Client: The target is [Ribosomal protein bS18]-alanine N-acetyltransferase from Proteinivorax, and the starting binder is an antibody Fv, with each chain numbered sequentially.

Target sequence: MGQYTITPMEDRHISAVVDIEKAVFPNPWSRDAFEKEINENHLANYFVVLHNQKPIGFIGGWFILDECHITNVAVLPSYRRKGLAKKMIAALLELCRAKGVSSVTLEVRASNKGAQKLYKGAGFEVMGVRKAYYTDNNEDALLMWLTEL

Starting design, HC (VH) and LC (VL): VH: EVQLQESGPSLVKPSQTLSLTCSVTGDSITNNLWSWIRKFPGNKLEYMGYIVFGENNNYHPSLKSRISITRDTSKNQYYLQLNSVTTEDTATYYCARAYYDYWGQGTSVTVSS VL: DIVLTQSPATLSVTPGDSVSLSCRASQSVGKLLHWYQQKSHESPRLLIKYASTRMSGIPSRFSGSGSGTDFTLSINSVETEDFGMYFCQQSIFPPYTFGGGTKLEIK

This is the structural model for those sequences.
């Protein structure tokens, strides 16, 4: 039986993270973008979830003063519905509390009802709609905030 | 302590490009979101835009066609370029960390022939 | 863009008076509404963040309240150093926008 662990993202994880990004998102970040994010972006805080030492999901966000702006949440399709995204969100929120972050925000596709439900369960609320935010299909984004962390 | 200081010309002719520099000490410009804000005669403030890691910029829609915010991390400076200025761009220009905690002194810019 | 409407445009008071300044948003901004003071020839100074959190070093006579679309900055017993401009600002949707300001002046 494999164990799931959540750990900070490191250089050794990036190849698998790029593969996850390509599998999950229509406009994936490049390998170079992840390398810069992990090694050069002082705002960035990223975690991977490992199964038998292999990354199968990740979460990240930018800490800007007392706010966190989530940039990515992804789990490989074959590992979904195991509560892993919820655990990654909890790990990021724990770090937010430790660093004095009081509010967290993200954008989510209006069609992505599963992710919306996940975020609502974590305490996020819809605060607005950004029209035609996603350029691939001109889909609206819901702007969600978790305040008073 | 974080300090921001604006510099650049105080007078620019119409149709030219306004170029301003913000010099930052006490924090690295790679660590935060960095903004330009201007105050018109009559005390009207306008949030012009910001730059954050990876040249991820956000601009006020009314300025989008003529504004550029860039940075030089080796000098710990970020810049405002505003193209095709008119007399309506006459204002005091501020640089600020994020949108609310540290502001520069401001620099007055007049657009006039 | 989110429009912030401040009222009144000018408020003339005697030191010692207590006042309330209004900021109304064209759509909900939650609690992501901030208040600034700008005195003549000075840069804006952040007084209150997130509707009600007073910044370190700001006198306790300043307080903020509200959420959603209606916000108030209250000053209990105005002092002579309080005269100047007051602006609200929202940070929920880029581009972030400011209100038109309220001038607090001596009567």
């Amino acid at each position: 039986m494999g164990q799931y662990t959540i750990t900070p993202m490191e250089d050794r994880h990036i190849s698998a993270v790029v593969d996850i990004e390509k599998a999950v998102f229509p406009n994936p970040w490049s390998r170079d973008a992840f390398e810069k994010e992990i090694n050069e972006n002082h705002l960035a805080n990223y975690f991977v979830v490992l199964h038998n030492q292999k990354p199968i999901g990740f979460i990240g966000g930018w800490f800007i003063l007392d706010e966190c702006h989530i940039t990515n949440v992804a789990v490989l399709p074959s590992y979904r519905r195991k509560g892993l995204a919820k655990k990654m969100i909890a790990a990021l929120l724990e770090l937010c509390r430790a660093k004095g972050v009081s509010s967290v925000t993200l954008e989510v596709r209006a069609s992505n009802k599963g992710a919306q439900k996940l975020y609502k369960g974590a305490g996020f609320e819809v605060m607005g709609v950004r029209k035609a935010y996603y350029t691939d299909n001109n889909e609206d984004a819901l702007l969600m905030w978790l305040t008073e962390l | 302590e974080v300090q921001l200081q604006e510099s650049g010309p105080s007078l620019v002719k119409p149709s030219q490009t306004l170029s301003l520099t913000c010099s930052v000490t006490g924090d690295s410009i790679t660590n935060n979101l960095w903004s330009w804000i201007r105050k018109f005669p009559g005390n009207k403030l306008e949030y012009m835009g910001y730059i954050v890691f990876g040249e991820n910029n956000n601009y006020h829609p009314s300025l989008k066609s003529r504004i550029s915010i860039t940075r030089d991390t080796s000098k710990n400076q970020y810049y405002l370029q505003l193209n095709s200025v008119t007399t309506e761009d006459t204002a005091t220009y501020y640089c600020a960390r994020a949108y609310y905690d540290y502001w520069g002194q401001g620099t007055s810019v007049t657009v006039s022939s | 863009d989110i429009v912030l409407t401040q009222s009144p445009a000018t408020l003339s008071v005697t030191p010692g008076d207590s006042v309330s300044l209004s900021c109304r948003a064209s759509q909900s901004v939650g609690k992501l509404l901030h208040w600034y003071q700008q005195k003549s020839h000075e840069s804006p100074r952040l007084l209150i963040k997130y509707a009600s959190t007073r910044m370190s070093g700001i006198p306790s006579r300043f307080s903020g309240s509200g959420s959603g679309t209606d916000f108030t900055l209250s000053i209990n017993s105005v002092e002579t150093e309080d005269f100047g401009m007051y602006f609200c600002q929202q940070s929920i949707f880029p581009p972030y926008t400011f209100g038109g300001g309220t001038k607090l002046e001596i009567k």

All structures and binding effects here are computed estimates, and no experiment has tested them. First swap: phenylalanine in place of HC Ala98, in CDR-H3. What happens?

Consultant: The modelled interaction gets weaker, so the starting design remains the best design so far. Ala98 packs against target Leu65. Phe98 is much larger, yet it makes only slight contact with target Ile64 and Leu65, and LC Ile92 loses its packing on target Met127. Probably the small side chain fits this spot better than a bulky ring.

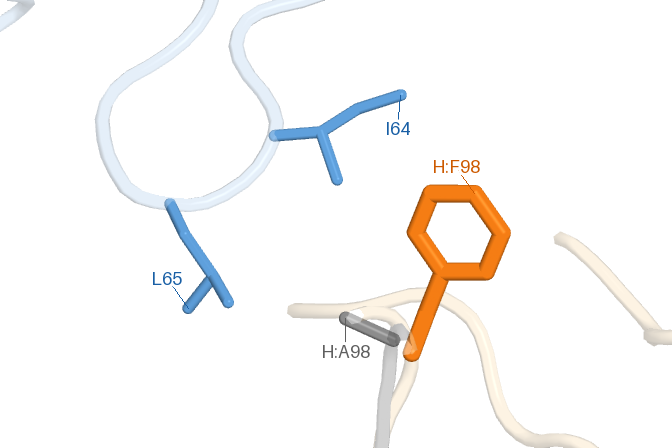
Phenylalanine (orange) in place of HC Ala98 (gray), with target Ile64 and Leu65 in blue. Each close-up shows one of several predicted models, with close polar atoms joined by dashes; some don't hold up in repeat predictions, and the text doesn't count them.

Client: Next, CDR-H2: isoleucine in place of HC Phe53?

Consultant: Predicted binding is greatly reduced, and the swap is dropped. Phe53 lies against target Lys36, Glu40 and Asn41. The model can't place Ile53 dependably, so its contacts can't be read. A likely reason is the loss of the broad aromatic ring, which isoleucine doesn't replace even though it is also hydrophobic.

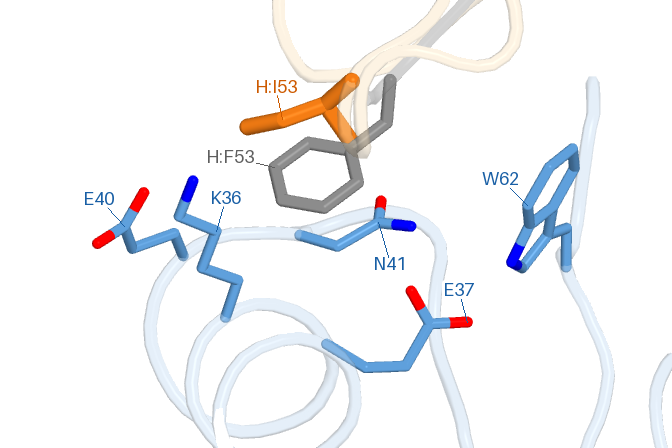
Isoleucine in place of HC Phe53, with target Lys36, Glu37, Glu40, Asn41 and Trp62.

Client: And on the light chain, serine in place of LC Leu32, in CDR-L1?

Consultant: That design is inferior by the score, and Leu32 stays. Leu32 packs on target Trp145, whereas Ser32 only grazes it. Serine is small and polar, so it presumably gives up hydrophobic contact with the tryptophan.

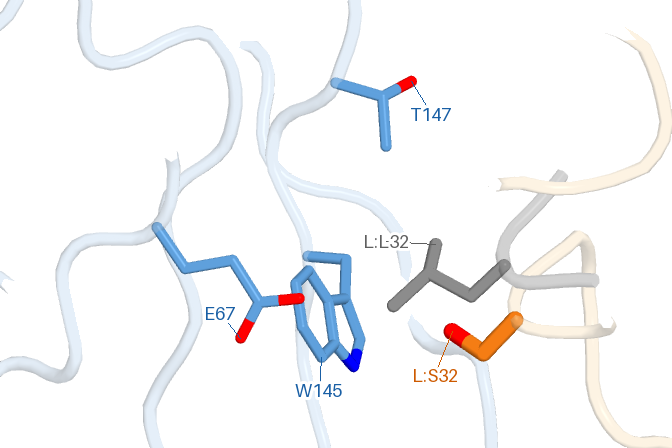
Serine in place of LC Leu32, with target Glu67, Trp145 and Thr147.

Client: What about methionine in place of LC Phe93, in CDR-L3?

Consultant: This one is predicted to bind more tightly, and it becomes the best design so far. Phe93 packs on target Gly128, Arg130 and Leu143. Met93 keeps Gly128 and Leu143 but loses Arg130, while the backbone of neighbouring LC Ile92 gains a hydrogen bond to target Trp145. Methionine is still hydrophobic, which suits Leu143, though the contacts only partly explain the gain.

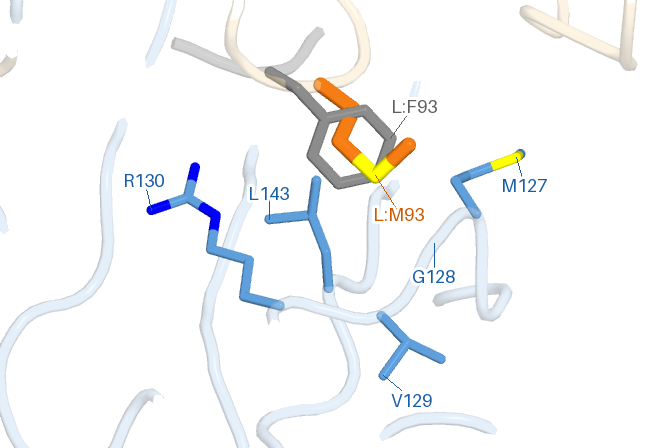
Methionine in place of LC Phe93, with target Met127, Gly128, Val129, Arg130 and Leu143.

Client: With Met93 in place, consider its neighbour: tyrosine in place of LC Ile92.

Consultant: The modelled interaction gets much weaker, and Ile92 is kept. Both side chains pack on target Met127 and Trp145, but with Tyr92 the backbone hydrogen bond to Trp145 disappears. Tyrosine's extra bulk may be what disturbs this stretch.

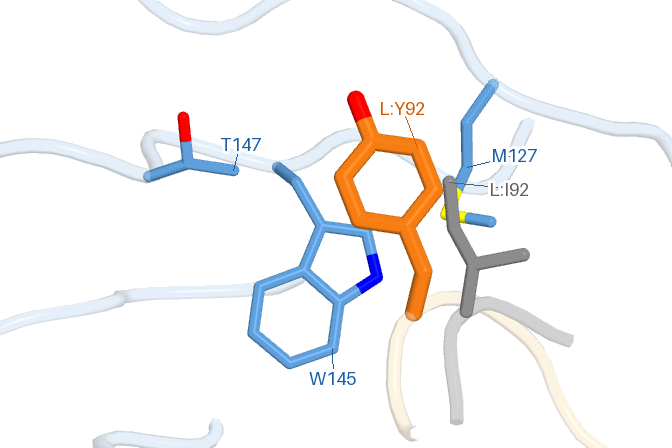
Tyrosine in place of LC Ile92, with target Met127, Trp145 and Thr147.

Client: One position earlier in the same loop, how does arginine in place of LC Ser91 do?

Consultant: It is superior by the score, and Arg91 is carried forward alongside Met93. Ser91 makes only slight contact with target Glu67 and Trp145. Arg91 forms a salt bridge with Glu67, and this pairing of opposite charges is the likely source of the improvement.

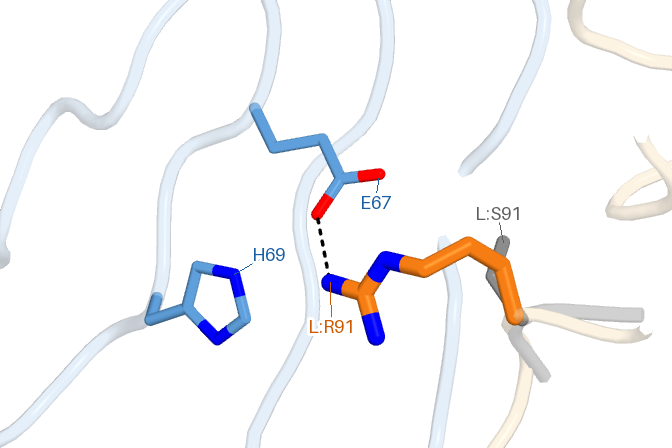
Arginine in place of LC Ser91, with target Glu67 and His69.

Client: Now two swaps together: serine in place of HC Tyr99, in CDR-H3, and methionine in place of LC Leu32.

Consultant: Predicted binding is reduced, so neither swap is kept. Tyr99 packs on target Ile64 and Glu67 and hydrogen-bonds to target His69. Ser99 has only packing on target Leu65, and HC Ala98 loses its own contact there. Met32 still packs on Trp145, as Leu32 does. The visible losses are around residue 99, where serine offers far less surface, but the pair was scored together, so the blame can't be divided with certainty.

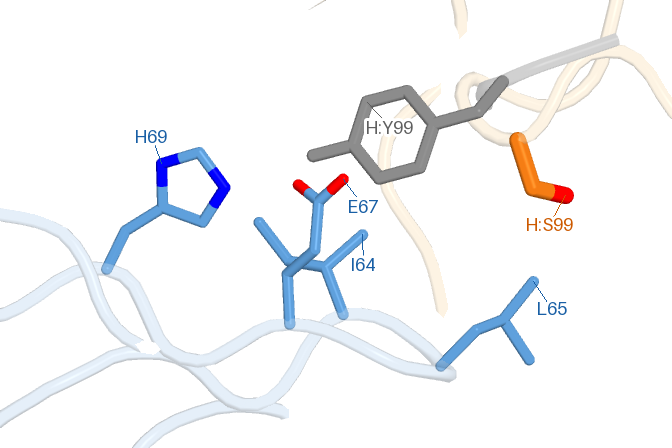
Serine in place of HC Tyr99, with target Ile64, Leu65, Glu67 and His69.

Client: In CDR-L2, what does phenylalanine in place of LC Tyr50 do?

Consultant: The design is predicted to bind more weakly, and Tyr50 stays. Tyr50 hydrogen-bonds to target Asp66 and Glu67 and packs on both. Phe50 packs on target Trp145 and Thr147 instead. Contacts elsewhere change in both directions: HC Asn32 gains a hydrogen bond to the backbone of Leu65, for example, while HC Asn31 loses one to His42. The simplest reading is that phenylalanine lacks the hydroxyl that serves this acidic pair.

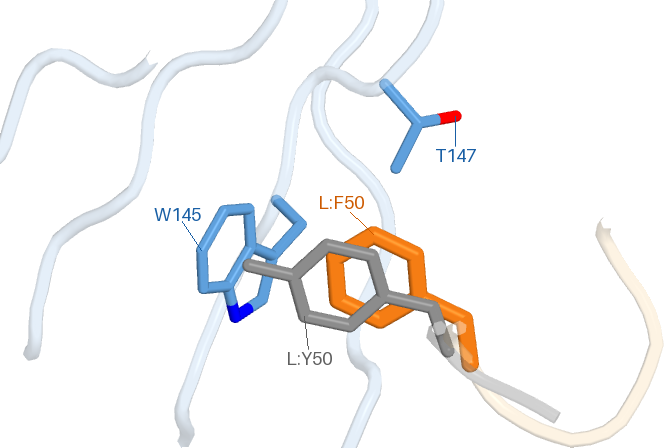
Phenylalanine in place of LC Tyr50, with target Trp145 and Thr147.

Client: Arginine in place of LC Lys49, a framework residue, keeps the positive charge. Does it matter?

Consultant: It does: the modelled interaction gets weaker, and Lys49 remains. Either residue forms a salt bridge with target Asp66, so charge alone doesn't settle the matter. The one listed loss is the hydrogen bond from HC Asn31 to target His42. Arginine's larger head group may fit less well, but the contacts don't show why.

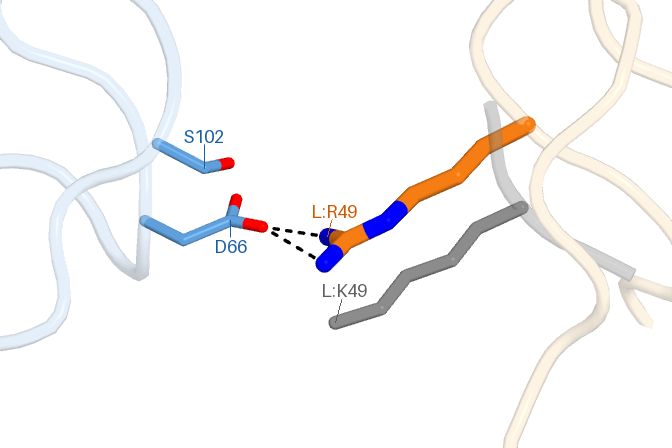
Arginine in place of LC Lys49, with target Asp66 and Ser102.

Client: Another pair: isoleucine in place of HC Phe53, now in the improved background, with glycine in place of LC Tyr50.

Consultant: This design is far inferior by the score, and both swaps are dropped. Ile53 packs only on target Asn41, losing Lys36 and Glu40. Gly50 has no side chain and keeps no steady contact with the target, so the bonds to Asp66 and Glu67 are gone. HC Asn56 also stops packing on target Trp62. Lost side-chain surface at both sites probably contributes, though the shares can't be separated.

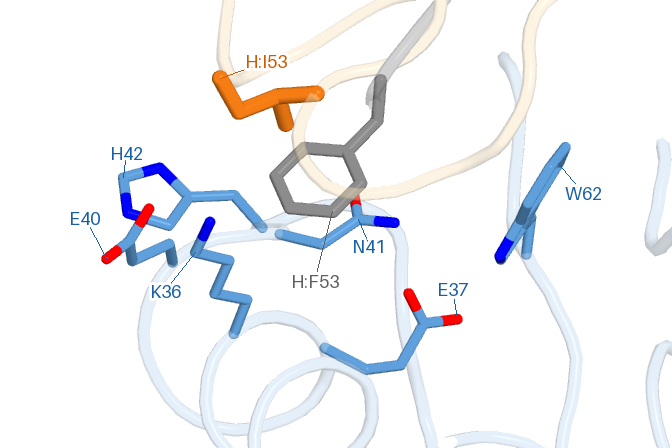
Isoleucine in place of HC Phe53, with target Lys36, Glu37, Glu40, Asn41, His42 and Trp62.

Client: Does a small polar residue fare differently there, with serine in place of HC Phe53 alone?

Consultant: Predicted binding is reduced, and Phe53 holds its place. Ser53 hydrogen-bonds to the backbone of target Glu40 and Asn41 and still packs on Asn41. HC Thr30 and Val52 also pick up packing on target His42 and Leu43. Even so, the new contacts don't seem to make up for the aromatic surface that lay across Lys36 and Glu40.

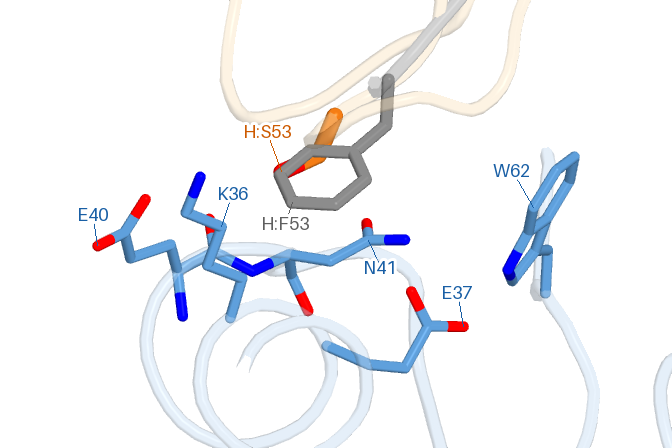
Serine in place of HC Phe53, with target Lys36, Glu37, Glu40, Asn41 and Trp62.

Client: Back to CDR-L2: isoleucine in place of LC Tyr50?

Consultant: It is predicted to bind more weakly than the best design so far, which is unchanged. Ile50 packs on target Trp145, but the hydrogen bonds to Asp66 and Glu67 are lost. So are those from HC Asn31 to His42 and from the LC Ile92 backbone to Trp145, along with Met93's packing on Gly128. As with phenylalanine, a purely hydrophobic side chain probably can't satisfy the polar, acidic partners.

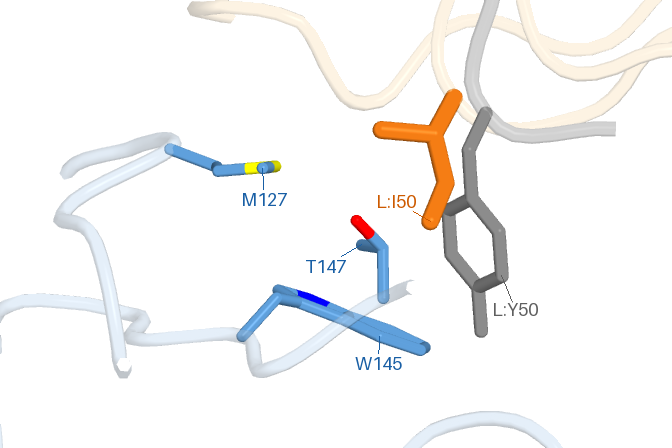
Isoleucine in place of LC Tyr50, with target Met127, Trp145 and Thr147.

Client: Suppose phenylalanine in place of LC Tyr50 comes with tyrosine in place of HC Asp101, in CDR-H3.

Consultant: Predicted binding is essentially unchanged, so the pair isn't carried forward. Asp101 only brushes target Leu65. Tyr101 packs on Leu65 and Asp66 and hydrogen-bonds to Asp66 and Glu67, the acidic residues Tyr50 otherwise serves. Phe50 turns to target Ser103, Trp145 and Thr147, and the LC Ile92 backbone loses its bond to Trp145. The new tyrosine may compensate for the missing hydroxyl, but Tyr101 was never scored alone.

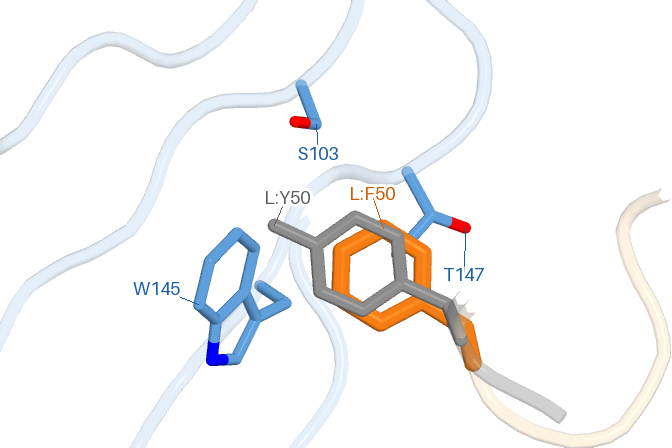
Phenylalanine in place of LC Tyr50, with target Ser103, Trp145 and Thr147.

Client: In CDR-H1, phenylalanine in place of HC Asn32?

Consultant: The modelled interaction gets weaker, and Asn32 stays. Asn32 has light contact with target Leu43, Ile64 and Leu65. Phe32 packs firmly on Leu65, but neighbouring HC Asn31 loses its hydrogen bond to His42. Perhaps the bulkier ring gains one contact at the expense of the loop's other interactions.

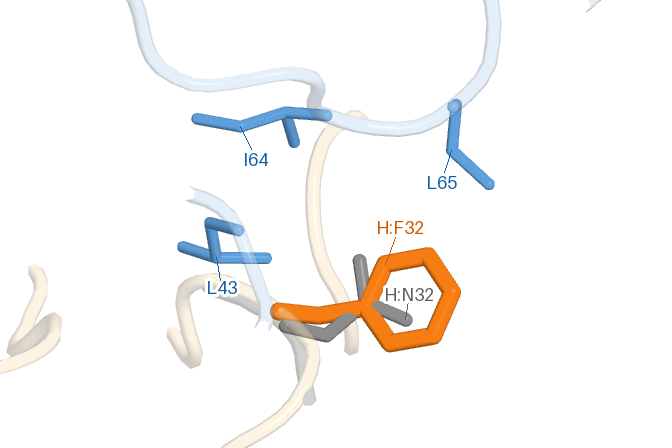
Phenylalanine in place of HC Asn32, with target Leu43, Ile64 and Leu65.

Client: And leucine in place of LC Lys31, in CDR-L1?

Consultant: That is inferior by the score, and Lys31 is retained. In the best design so far Lys31 sits only loosely by target Glu148, though the starting model shows a salt bridge between them. Leu31 packs on target Met127 and forms a backbone-to-backbone hydrogen bond with it. Losing a positive charge near an acidic residue is the likeliest cost.

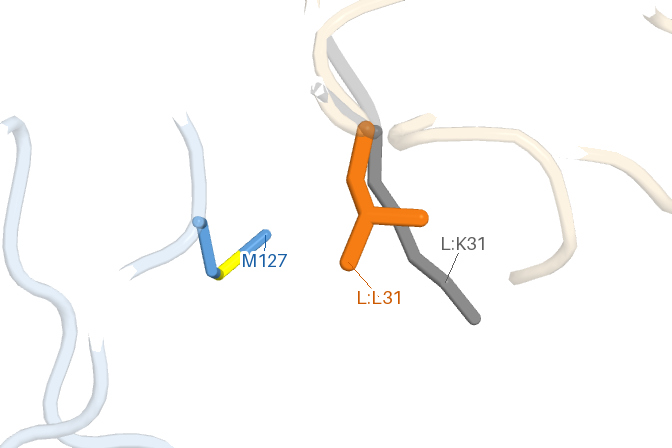
Leucine in place of LC Lys31, with target Met127.

Client: Two CDR-H3 and CDR-L3 swaps together: tryptophan in place of HC Tyr99 and leucine in place of LC Ile92.

Consultant: Predicted binding is improved, and this becomes the best design so far. Tyr99 packs on Ile64 and Glu67 and hydrogen-bonds to His69. Trp99 packs on Ile64, Leu65, Glu67 and His69, and its side chain hydrogen-bonds to the backbone of Ile64. Leu92 packs on Met127, Leu143 and Trp145, where Ile92 reaches only Met127, and keeps the backbone bond to Trp145. HC Asn31 now packs on His42 rather than hydrogen-bonding to it, and Met93 loses Gly128. Wider hydrophobic contact at both sites probably helps, but the two swaps can't be credited separately.

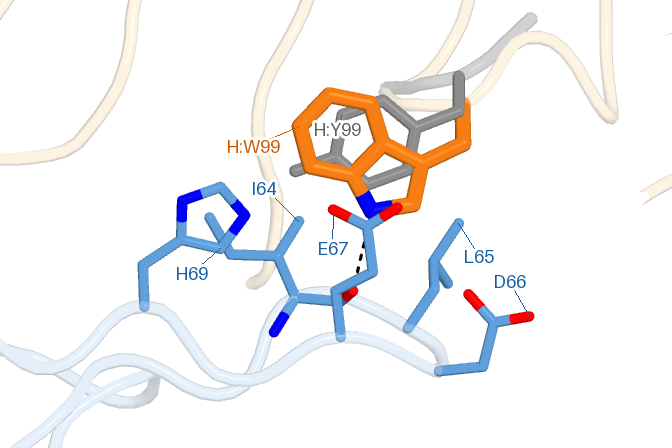
Tryptophan in place of HC Tyr99, with target Ile64, Leu65, Asp66, Glu67 and His69.

Client: Which design stands at the end?

Consultant: The one carrying Trp99 in HC and Arg91, Leu92 and Met93 in LC. It is predicted to bind far more tightly than the starting design.

Final design, HC and LC: VH: EVQLQESGPSLVKPSQTLSLTCSVTGDSITNNLWSWIRKFPGNKLEYMGYIVFGENNNYHPSLKSRISITRDTSKNQYYLQLNSVTTEDTATYYCARAWYDYWGQGTSVTVSS VL: DIVLTQSPATLSVTPGDSVSLSCRASQSVGKLLHWYQQKSHESPRLLIKYASTRMSGIPSRFSGSGSGTDFTLSINSVETEDFGMYFCQQRLMPPYTFGGGTKLEIK

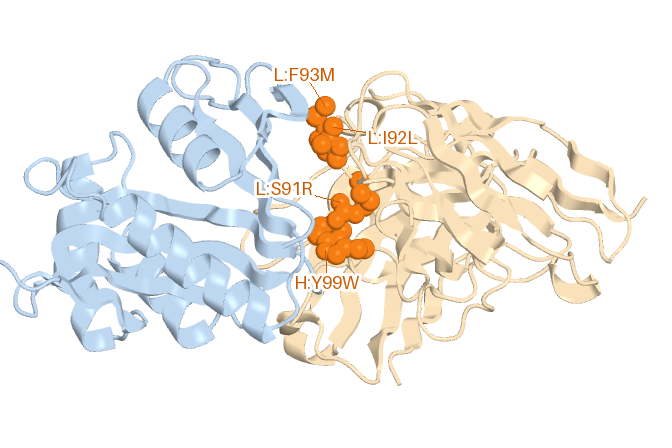
The whole final complex, target pale blue and binder pale orange, with the side chains that differ from the start as orange spheres.

Client: So what does this target want from a binder?

Consultant: The predictions favor matching two kinds of surface. Around target Asp66, Glu67 and Glu148, they favor positive or hydrogen-bonding side chains: LC Arg91 for Glu67, Lys49 for Asp66, Lys31 near Glu148, and Tyr50 for Asp66 and Glu67. Avoid replacing Tyr50 with phenylalanine or isoleucine alone; the phenylalanine swap breaks even only alongside HC Tyr101.

Around target Met127, Leu143 and Trp145, they favor hydrophobic side chains of moderate size: LC Leu32, Met93, and Leu92 or Ile92, with tyrosine at 92 a poor choice. On the heavy chain, keep an aromatic ring at Phe53 across Lys36, Glu40 and Asn41, since both isoleucine and serine lose ground. A large aromatic at HC 99 looks favorable against Ile64, Leu65, Glu67 and His69, though tryptophan was scored only together with Leu92, and serine only with LC Met32. Bulk isn't welcome everywhere: phenylalanine is unfavorable at both HC Ala98 and Asn32, even though Leu65 is close by.